Student: The target is the DNA-binding protein H-NS from Escherichia coli O6:H1, with this sequence: SEALKILNNIRTLRAQARECTLETLEEMLEKLEVVVNERREEESAAAAEVEERTRKLQQYREMLIADGIDPNELLNSLAAVKSGTKAKRAQRPAKYSYVDENGETKTWTGQGRTPAVIKKAMDEQGKSLDDFLIKQ

The starting antibody Fv, numbered sequentially along each chain, is: VH: EVQLVQSGAEVKKPGSSVKVSCKASGYTKSLLYVHWVRQAPGQGLEWIGEIVTLDDKAKYNQKFKDRATLTVDKSTSTAYMELSSLRSEDTAVYYCARGRSPFGLETLDVWGQGTLVTVSS VL: DIQMTQSPSSVSASVGDRVTITCKASQSIGDELAWYQQKPGKSPKLLIYKTNTRASGVPSRFSDSGSGTDFTLTISSLQPEDFATYFCQQRFGGTATFGGGTKVEIK

Predicted structure:
């Protein structure tokens, strides 16, 4: 708002504040403290909800992998039901797990082309496929 | 500077209510948040809730939300905590404290002296 | 609710000792943690918060560290007036939870 733009400009604020008593300025400062704290608490609570959801999704992915269920197979099955397309052929159980360049956990059956992240780790960091095996 | 002075010790029977007062003196404009915390004998600190003095909005620890009521009388700069349906496990010292948050974290920087509430048959 | 697990429950120490107290949160709270000192028969006193922000009058021998879930309070050289019970408190998301306390006693 226009009032907030005045507050955020030190030269304009000084000029307009000359018309206020010190007491009024102190009261304004106290009210602003409350408003800022409320916003901080709201942002912290929202961040906590996002973090908790992310943690639960990661936990469920790990449980699916431990049970031999490929998370991509589940996603494809849900997509097929929602879109009305015929169900896709069941994928082989995942054998390896890795974190991609976007920070997301991915799995690989061991079939086909080696994921770039795994290949880079083996080529540049001396790792082996056993370092990425899904552990029970 | 602000100082918080609480009401005196009380002895209550199970099932009754208690209302503890917390009177602020000094620079009372800085009393923006009033928190209530209790401490059972030999135990740690337990947060009961807080009230914003500007608009009387209160937040409660979920454990107490059905039994605790926080209020403020701005004309006398006095905060109150009422706890109903008292049980023997409510025996504790009850503290009020000022909350301030100028640097990104609300902390309890001024405390009252505490009020002992004893609940016994 | 966010649970705060404080350890140890007590420490026996001598003047001059380095004392370390830990708090673990059940979920990440960023740096939204405060430490309080309480002497017998007295109200708690704010010591330090938000990673090395000391309250007015608190000596520099008190420091804290940590973020996320694991936090420590350190007293670098224990003094006679430091024998007390110490509590952590989280303020994440507008509610509060105290740790169980750590009693620092004379050895």
């Amino acid at each position: 708002s226009e009032a907030l733009k005045i507050l955020n400009n030190i030269r304009t604020l000084r000029a307009q504040a000359r018309e206020c008593t010190l007491e009024t300025l102190e009261e304004m400062l106290e009210k602003l403290e409350v408003v800022v704290n409320e916003r901080r608490e709201e942002e912290s609570a929202a961040a906590a909800e996002v973090e908790e959801r992310t943690r639960k999704l990661q936990q469920y992915r790990e449980m699916l992998i431990a049970d031999g269920i490929d998370p991509n197979e589940l996603l494809n099955s849900l997509a097929a039901v929602k879109s009305g397309t015929k169900a896709k052929r069941a994928q082989r159980p995942a054998k390896y797990s890795y974190v991609d360049e976007n920070g997301e956990t991915k799995t690989w059956t061991g079939q086909g082309r080696t994921p770039a992240v795994i290949k880079k780790a083996m080529d540049e960091q001396g790792k082996s496929l056993d370092d990425f095996l899904i552990k029970q | 500077e602000v100082q918080l002075v609480q009401s005196g010790a009380e002895v209550k029977k199970p099932g009754s209510s208690v209302k503890v007062s917390c009177k602020a003196s000094g620079y009372t404009k800085s009393l923006l948040y009033v928190h209530w915390v209790r401490q059972a004998p030999g135990q740690g600190l337990e947060w009961i809730g807080e009230i914003v003095t500007l608009d009387d909005k209160a937040k409660y620890n979920q454990k107490f939300k059905d039994r605790a009521t926080l209020t403020v009388d701005k004309s006398t700069s006095t905060a109150y905590m009422e706890l109903s349906s008292l049980r023997s496990e409510d025996t504790a010292v009850y503290y009020c404290a000022r909350g301030r948050s100028p640097f990104g974290l609300e902390t309890l920087d001024v405390w009252g002296q505490g009020t002992l509430v004893t609940v016994s048959s | 609710d966010i649970q705060m697990t404080q350890s140890p429950s007590s420490v026996s120490a001598s003047v001059g000792d380095r004392v370390t107290i830990t708090c673990k949160a059940s979920q990440s709270i960023g740096d939204e943690l405060a430490w309080y000192q309480q002497k017998p028969g007295k109200s708690p006193k704010l010591l330090i918060y938000k990673t090395n922000t000391r309250a007015s009058g608190v000596p520099s021998r008190f420091s804290d560290s940590g973020s996320g879930t694991d936090f420590t309070l350190t007293i670098s050289s224990l003094q006679p007036e430091d024998f007390a019970t110490y509590f952590c408190q989280q303020r994440f998301g507008g509610t509060a939870t105290f740790g169980g306390g750590t009693k620092v006693e004379i050895k």

Tutor: Every complex we discuss is a computed model, so the binding outcomes are predictions too, not measurements.

Student: What happens with phenylalanine in place of Tyr33, isoleucine in place of Val52 and aspartate in place of Gly104, all heavy-chain mutations?

Tutor: That mutant is a poorer predicted binder. Neither it nor the starting antibody docks convincingly, so contacts cannot tell us why. The start remains the working design.

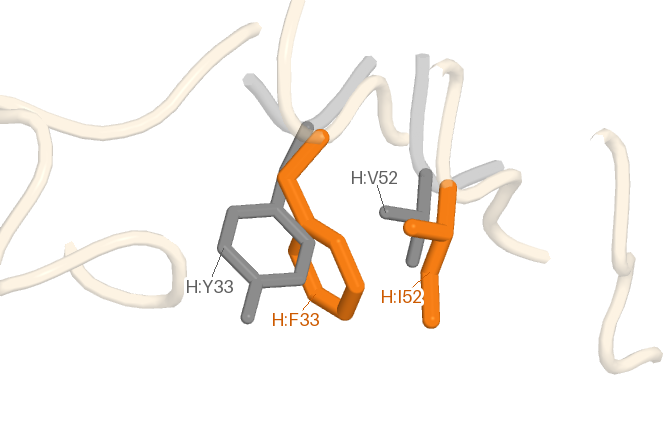
Heavy-chain Phe33 and Ile52 in orange, with the old side chains overlaid on the new pose in gray and no target residue, otherwise blue, near enough to draw. Throughout, dashed lines are the polar contacts of just the one model drawn; the description keeps to bonds found in a majority of the models.

Student: And lysine in place of heavy-chain Leu32, glutamine in place of heavy-chain Leu54 and asparagine in place of light-chain Ser28?

Tutor: It is also a poorer predicted binder and is dropped. Losing two hydrophobic side chains may matter, but without a reliable pose that is a guess.

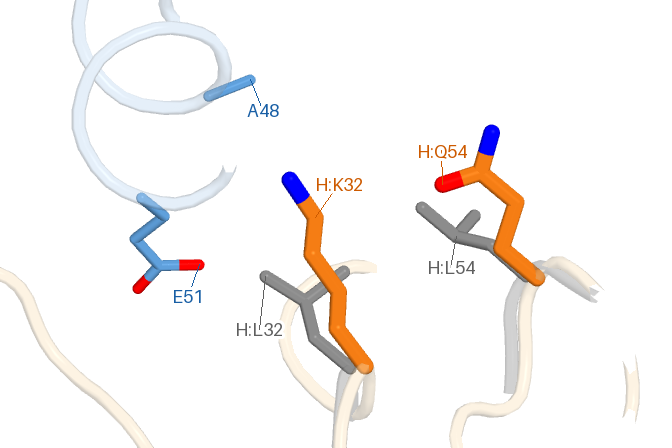
Heavy-chain Lys32 and Gln54 with target Ala48 and Glu51, the old binder overlaid on the new pose.

Student: What about isoleucine in place of heavy-chain Leu31 alone?

Tutor: Predicted binding is about the same, so the working design stays. The two side chains are similarly hydrophobic isomers, and the docking remains uncertain with either.

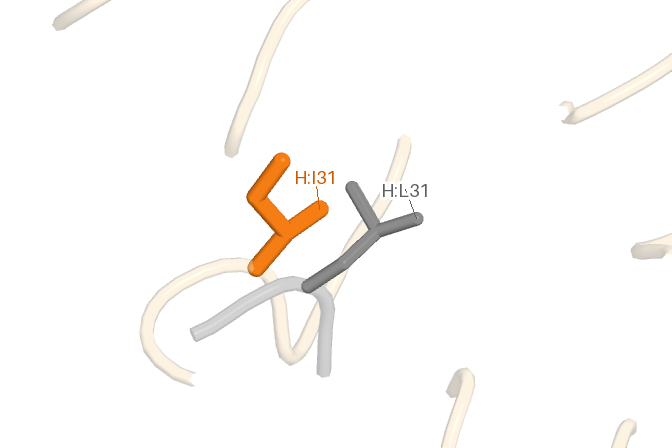
Isoleucine in place of heavy-chain Leu31, with no target residue in range.

Student: Suppose we put tyrosine in place of heavy-chain Leu105, methionine in place of light-chain Gln27 and serine in place of light-chain Phe92?

Tutor: The result is a poorer predicted binder, and we leave it. There is no trustworthy interface to inspect, and the three effects cannot be separated.

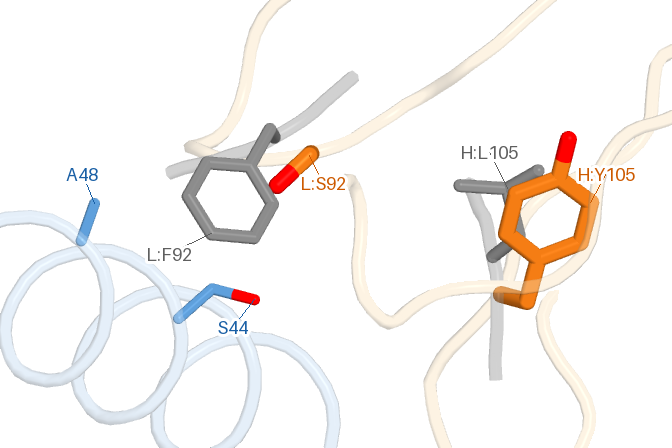
Light-chain Ser92 and heavy-chain Tyr105 with target Ser44 and Ala48.

Student: How about methionine in place of heavy-chain Glu106 and tryptophan in place of light-chain Glu32?

Tutor: It is a comparable predicted binder, so it is not adopted. It does settle into a credible pose, however. The tryptophan, in CDR-L1, rests against target Arg40 and Ser44, while the methionine, in CDR-H3, grazes target Asn37 and Glu41. Removing two negative charges might ease the approach to this glutamate-rich helix, though no overall gain appears.

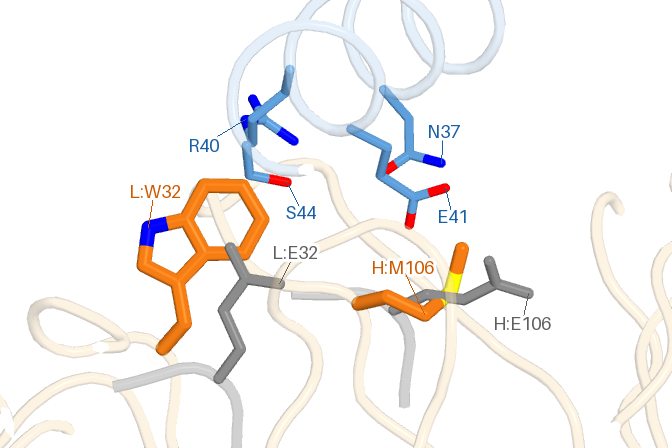
Heavy-chain Met106 and light-chain Trp32 with target Asn37, Arg40, Glu41 and Ser44.

Student: What does lysine in place of heavy-chain Arg100 do?

Tutor: It makes a poorer predicted binder, so arginine stays in CDR-H3. Both are positive, which suggests that arginine's reach or broader hydrogen-bonding group matters, but neither pose is dependable enough to confirm that.

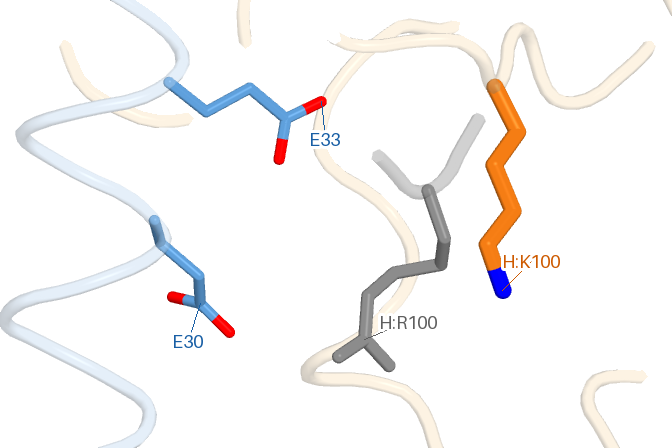
Lysine in place of heavy-chain Arg100, with target Glu30 and Glu33.

Student: And isoleucine in place of light-chain Thr95?

Tutor: This is a slightly better predicted binder and becomes the working design. The antibody now has a credible pose, yet this CDR-L3 isoleucine makes no consistent contact with the target, so its effect may be indirect.

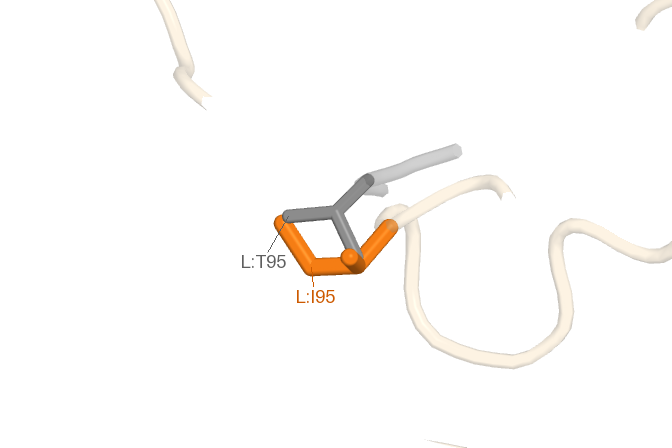
Isoleucine in place of light-chain Thr95, with no target residue close enough to show.

Student: From there, what about serine in place of light-chain Phe92 by itself?

Tutor: The mutant is a poorer predicted binder. The CDR-L3 phenylalanine lies against target Ser44, Ala47 and Ala48, and with serine the docking becomes uncertain. Those small target side chains probably leave a surface that a ring can cover and serine cannot. Phenylalanine stays.

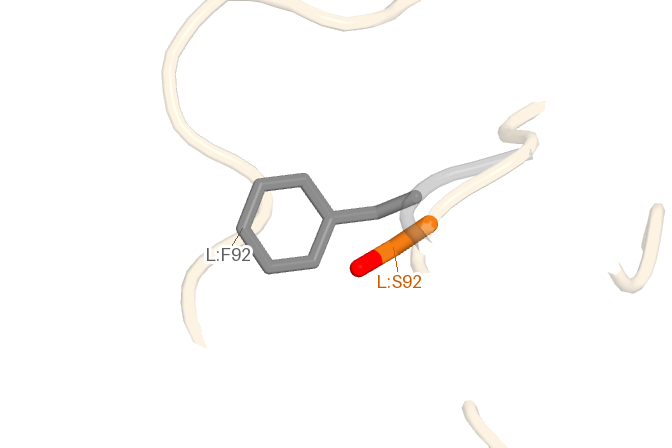
Light-chain Ser92, with the old binder overlaid on the new pose and no target residue in range.

Student: Take isoleucine in place of both heavy-chain Leu31 and Leu105, plus lysine in place of light-chain Arg91.

Tutor: That gives a better predicted binder, and all three carry forward. Lysine keeps the salt bridge that arginine makes to target Glu41. Position 31 has no lasting target contact either way, and position 105 gives up a faint one with target Arg40. Elsewhere, light-chain Gln27 gains a hydrogen bond to the backbone of target Ala48. The antibody may sit a little differently, but no single mutation can take the credit.

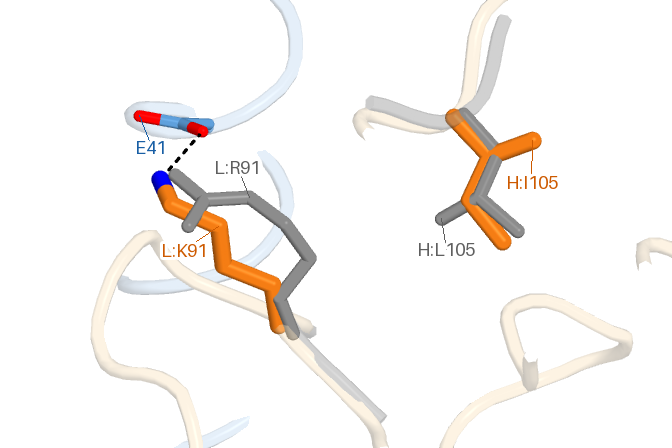
Light-chain Lys91 and heavy-chain Ile105 with target Glu41.

Student: What comes of methionine in place of heavy-chain Glu106, valine in place of heavy-chain Thr107 and tyrosine in place of light-chain Phe92?

Tutor: A slightly better predicted binder, which becomes the working design. Glu106 hydrogen-bonds to target Asn37 but sits near the like charge of target Glu41. Methionine only brushes that asparagine, so it may trade a hydrogen bond for less repulsion. Tyrosine covers target Ser44 and Ala48 as phenylalanine does, and neither residue at 107 engages the target steadily. The backbone hydrogen bond from heavy-chain Gly104 to target Arg40 is lost, perhaps limiting the combined gain.

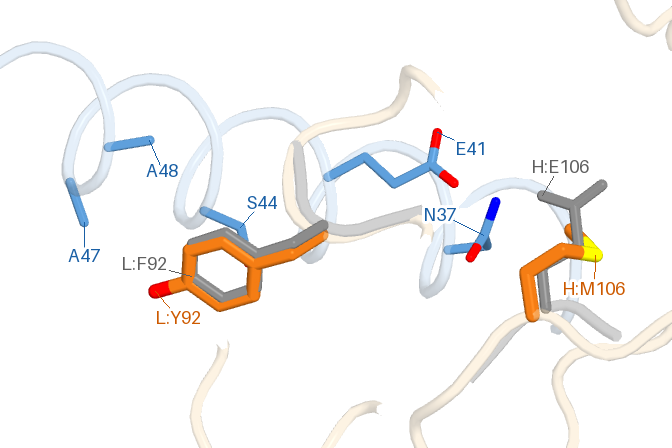
Light-chain Tyr92 and heavy-chain Met106 with target Asn37, Glu41, Ser44, Ala47 and Ala48.

Student: And phenylalanine in place of heavy-chain Leu32, lysine in place of heavy-chain Leu54 and alanine in place of light-chain Lys91?

Tutor: That is a far poorer predicted binder and is discarded. In the working design, Leu32 nestles against target Glu30, Glu33 and Val34, Leu54 meets target Lys31 and Val34, and Lys91 pairs with target Glu41. The mutant has no reliable pose. Alanine cannot form the salt bridge, the new lysine could repel target Lys31, and phenylalanine may be too bulky. Any of these could contribute.

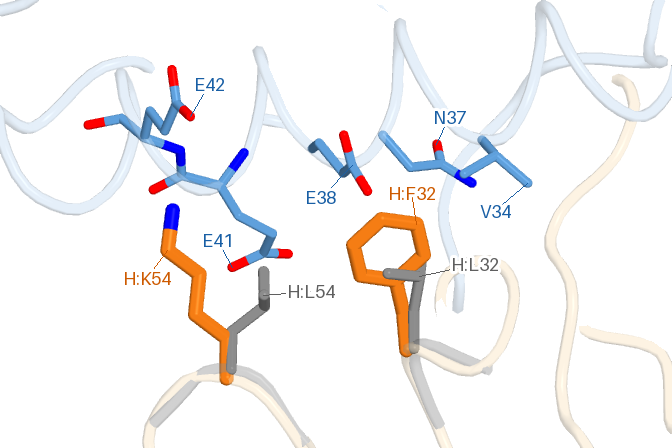
Heavy-chain Phe32 and Lys54 with target Val34, Asn37, Glu38, Glu41 and Glu42, the old binder overlaid on the new pose.

Student: What about serine in place of heavy-chain Pro102 with tryptophan in place of light-chain Glu32?

Tutor: The pair yields a slightly better predicted binder, and both are kept. Glutamate hardly reaches target Arg40 and Ser44, whereas tryptophan packs against both, and a broad aromatic ring generally suits arginine's flat charged group. Position 102 skims target Glu33 before and after. Heavy-chain Gly104 regains its backbone hydrogen bond to target Arg40, and light-chain Gly93 adds one to target Ser44. In exchange, target Glu33 loses a salt bridge to heavy-chain Arg100 and a hydrogen bond to the backbone of heavy-chain Ser101, which may be why the gain is small.

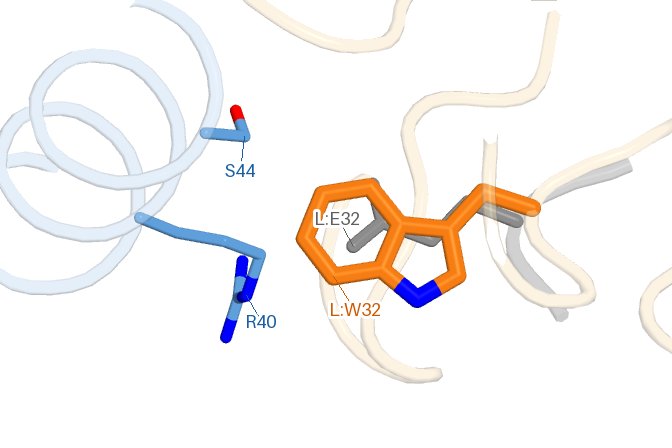
Tryptophan in place of light-chain Glu32, with target Arg40 and Ser44.

Student: Consider leucine in place of heavy-chain Met106, lysine in place of light-chain Trp32 and isoleucine in place of light-chain Gly93.

Tutor: This one is a much poorer predicted binder, so the working design stands. Met106 has only a glancing contact with target Asn37 to lose. Lysine, though, would put a positive charge where the ring meets target Arg40, and isoleucine may crowd the spot where glycine's backbone bonds to target Ser44. These are inferences, since the mutant no longer docks convincingly.

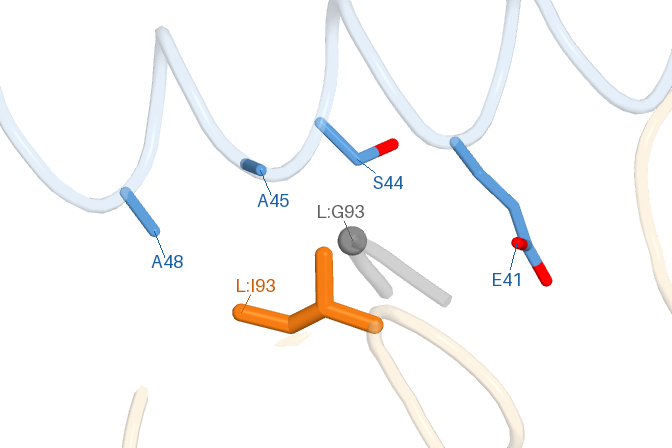
Isoleucine in place of light-chain Gly93, with target Glu41, Ser44, Ala45 and Ala48.

Student: How do glycine in place of heavy-chain Ser101 and serine in place of heavy-chain Gly104 fare?

Tutor: They make a poorer predicted binder and are not kept. Ser101 hydrogen-bonds to target Glu33 and leans on target Asn37, while glycine offers only a backbone bond to that glutamate. Serine at 104 retains the backbone bond to target Arg40 and adds packing there, and heavy-chain Lys29 picks up target Glu27. But packing disappears between heavy-chain Tyr33 and target Asn37, heavy-chain Val52 and target Val34, and light-chain Gln27 and target Glu51. Those scattered losses seem to outweigh the gains.

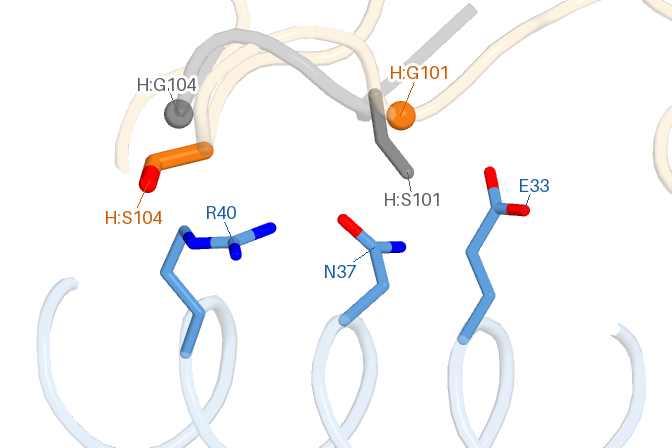
Heavy-chain Gly101 and Ser104 with target Glu33, Asn37 and Arg40.

Student: And asparagine in place of heavy-chain Leu32, glutamine in place of heavy-chain Tyr33 and lysine in place of light-chain Gly94?

Tutor: A far poorer predicted binder results, and it is set aside. Leu32 normally sits against target Glu30, Tyr33 both contacts and hydrogen-bonds to target Asn37, and Gly94 just reaches target Glu41. The mutant cannot be placed reliably. The polar replacements may fail to reproduce the CDR-H1 packing, or lysine may not fit where glycine does, despite the nearby opposite charge.

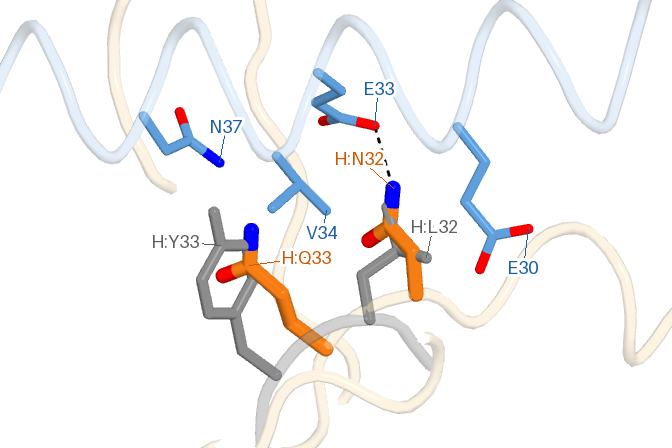
Heavy-chain Asn32 and Gln33 with target Glu30, Glu33, Val34 and Asn37.

Student: What about proline in place of heavy-chain Ser101, aspartate in place of light-chain Trp32 and alanine in place of light-chain Lys91?

Tutor: It too is a far poorer predicted binder and is dropped. It lacks a dependable pose, plausibly because it removes the serine that bonds to target Glu33, the ring against target Arg40 and Ser44, and the salt bridge to target Glu41 all at once.

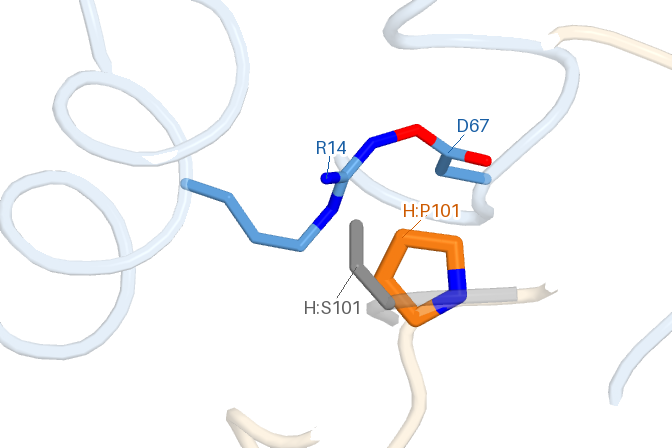
Heavy-chain Pro101 with target Arg14 and Asp67, the old binder overlaid on the new pose.

Student: Which design comes out best overall?

Tutor: The current working design, with heavy-chain Ile31, Ser102, Ile105, Met106 and Val107, and light-chain Trp32, Lys91, Tyr92 and Ile95. It is a far better predicted binder than the start, though its modeled interface is only moderately certain. Its sequence is: VH: EVQLVQSGAEVKKPGSSVKVSCKASGYTKSILYVHWVRQAPGQGLEWIGEIVTLDDKAKYNQKFKDRATLTVDKSTSTAYMELSSLRSEDTAVYYCARGRSSFGIMVLDVWGQGTLVTVSS VL: DIQMTQSPSSVSASVGDRVTITCKASQSIGDWLAWYQQKPGKSPKLLIYKTNTRASGVPSRFSDSGSGTDFTLTISSLQPEDFATYFCQQKYGGIATFGGGTKVEIK

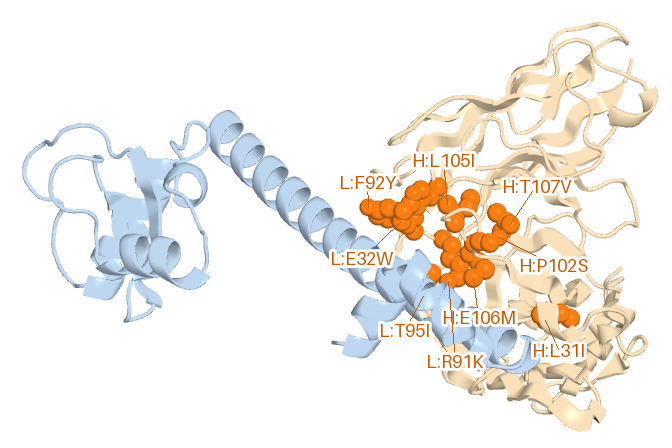
The whole final complex, with the target pale blue, the binder pale orange and side chains that differ from the start as orange spheres.

Student: So what does this target want from a binder?

Tutor: The predictions favor following its helical surface from Glu30 to Glu51. At one end, hydrophobic heavy-chain Leu32, Val52 and Leu54 cover target Glu30, Lys31 and Val34. Next come hydroxyl-bearing residues, with heavy-chain Ser101 and Tyr33 hydrogen-bonding to target Glu33 and Asn37 respectively. Target Glu41 takes positive partners, light-chain Lys91 and heavy-chain Lys59.

Further along, aromatic rings at light-chain 32 and 92 cover target Arg40, Ser44 and Ala48. Heavy-chain Gly104 and light-chain Gly93 supply backbone hydrogen bonds, and light-chain Gln27 and Ser28 reach the far end at target Glu51.

The predictions disfavor serine at light-chain 92 and, at least in the starting antibody, lysine at heavy-chain 100. They also argue against making the hydrophobic contacts polar, removing the charge at light-chain 91 or enlarging the interface glycines, although that evidence comes from combined mutations. Acidic residues facing the target's glutamates can be tolerated, as heavy-chain Glu50 and Asp55 are near target Glu41 and Glu38, but adding more is probably best avoided.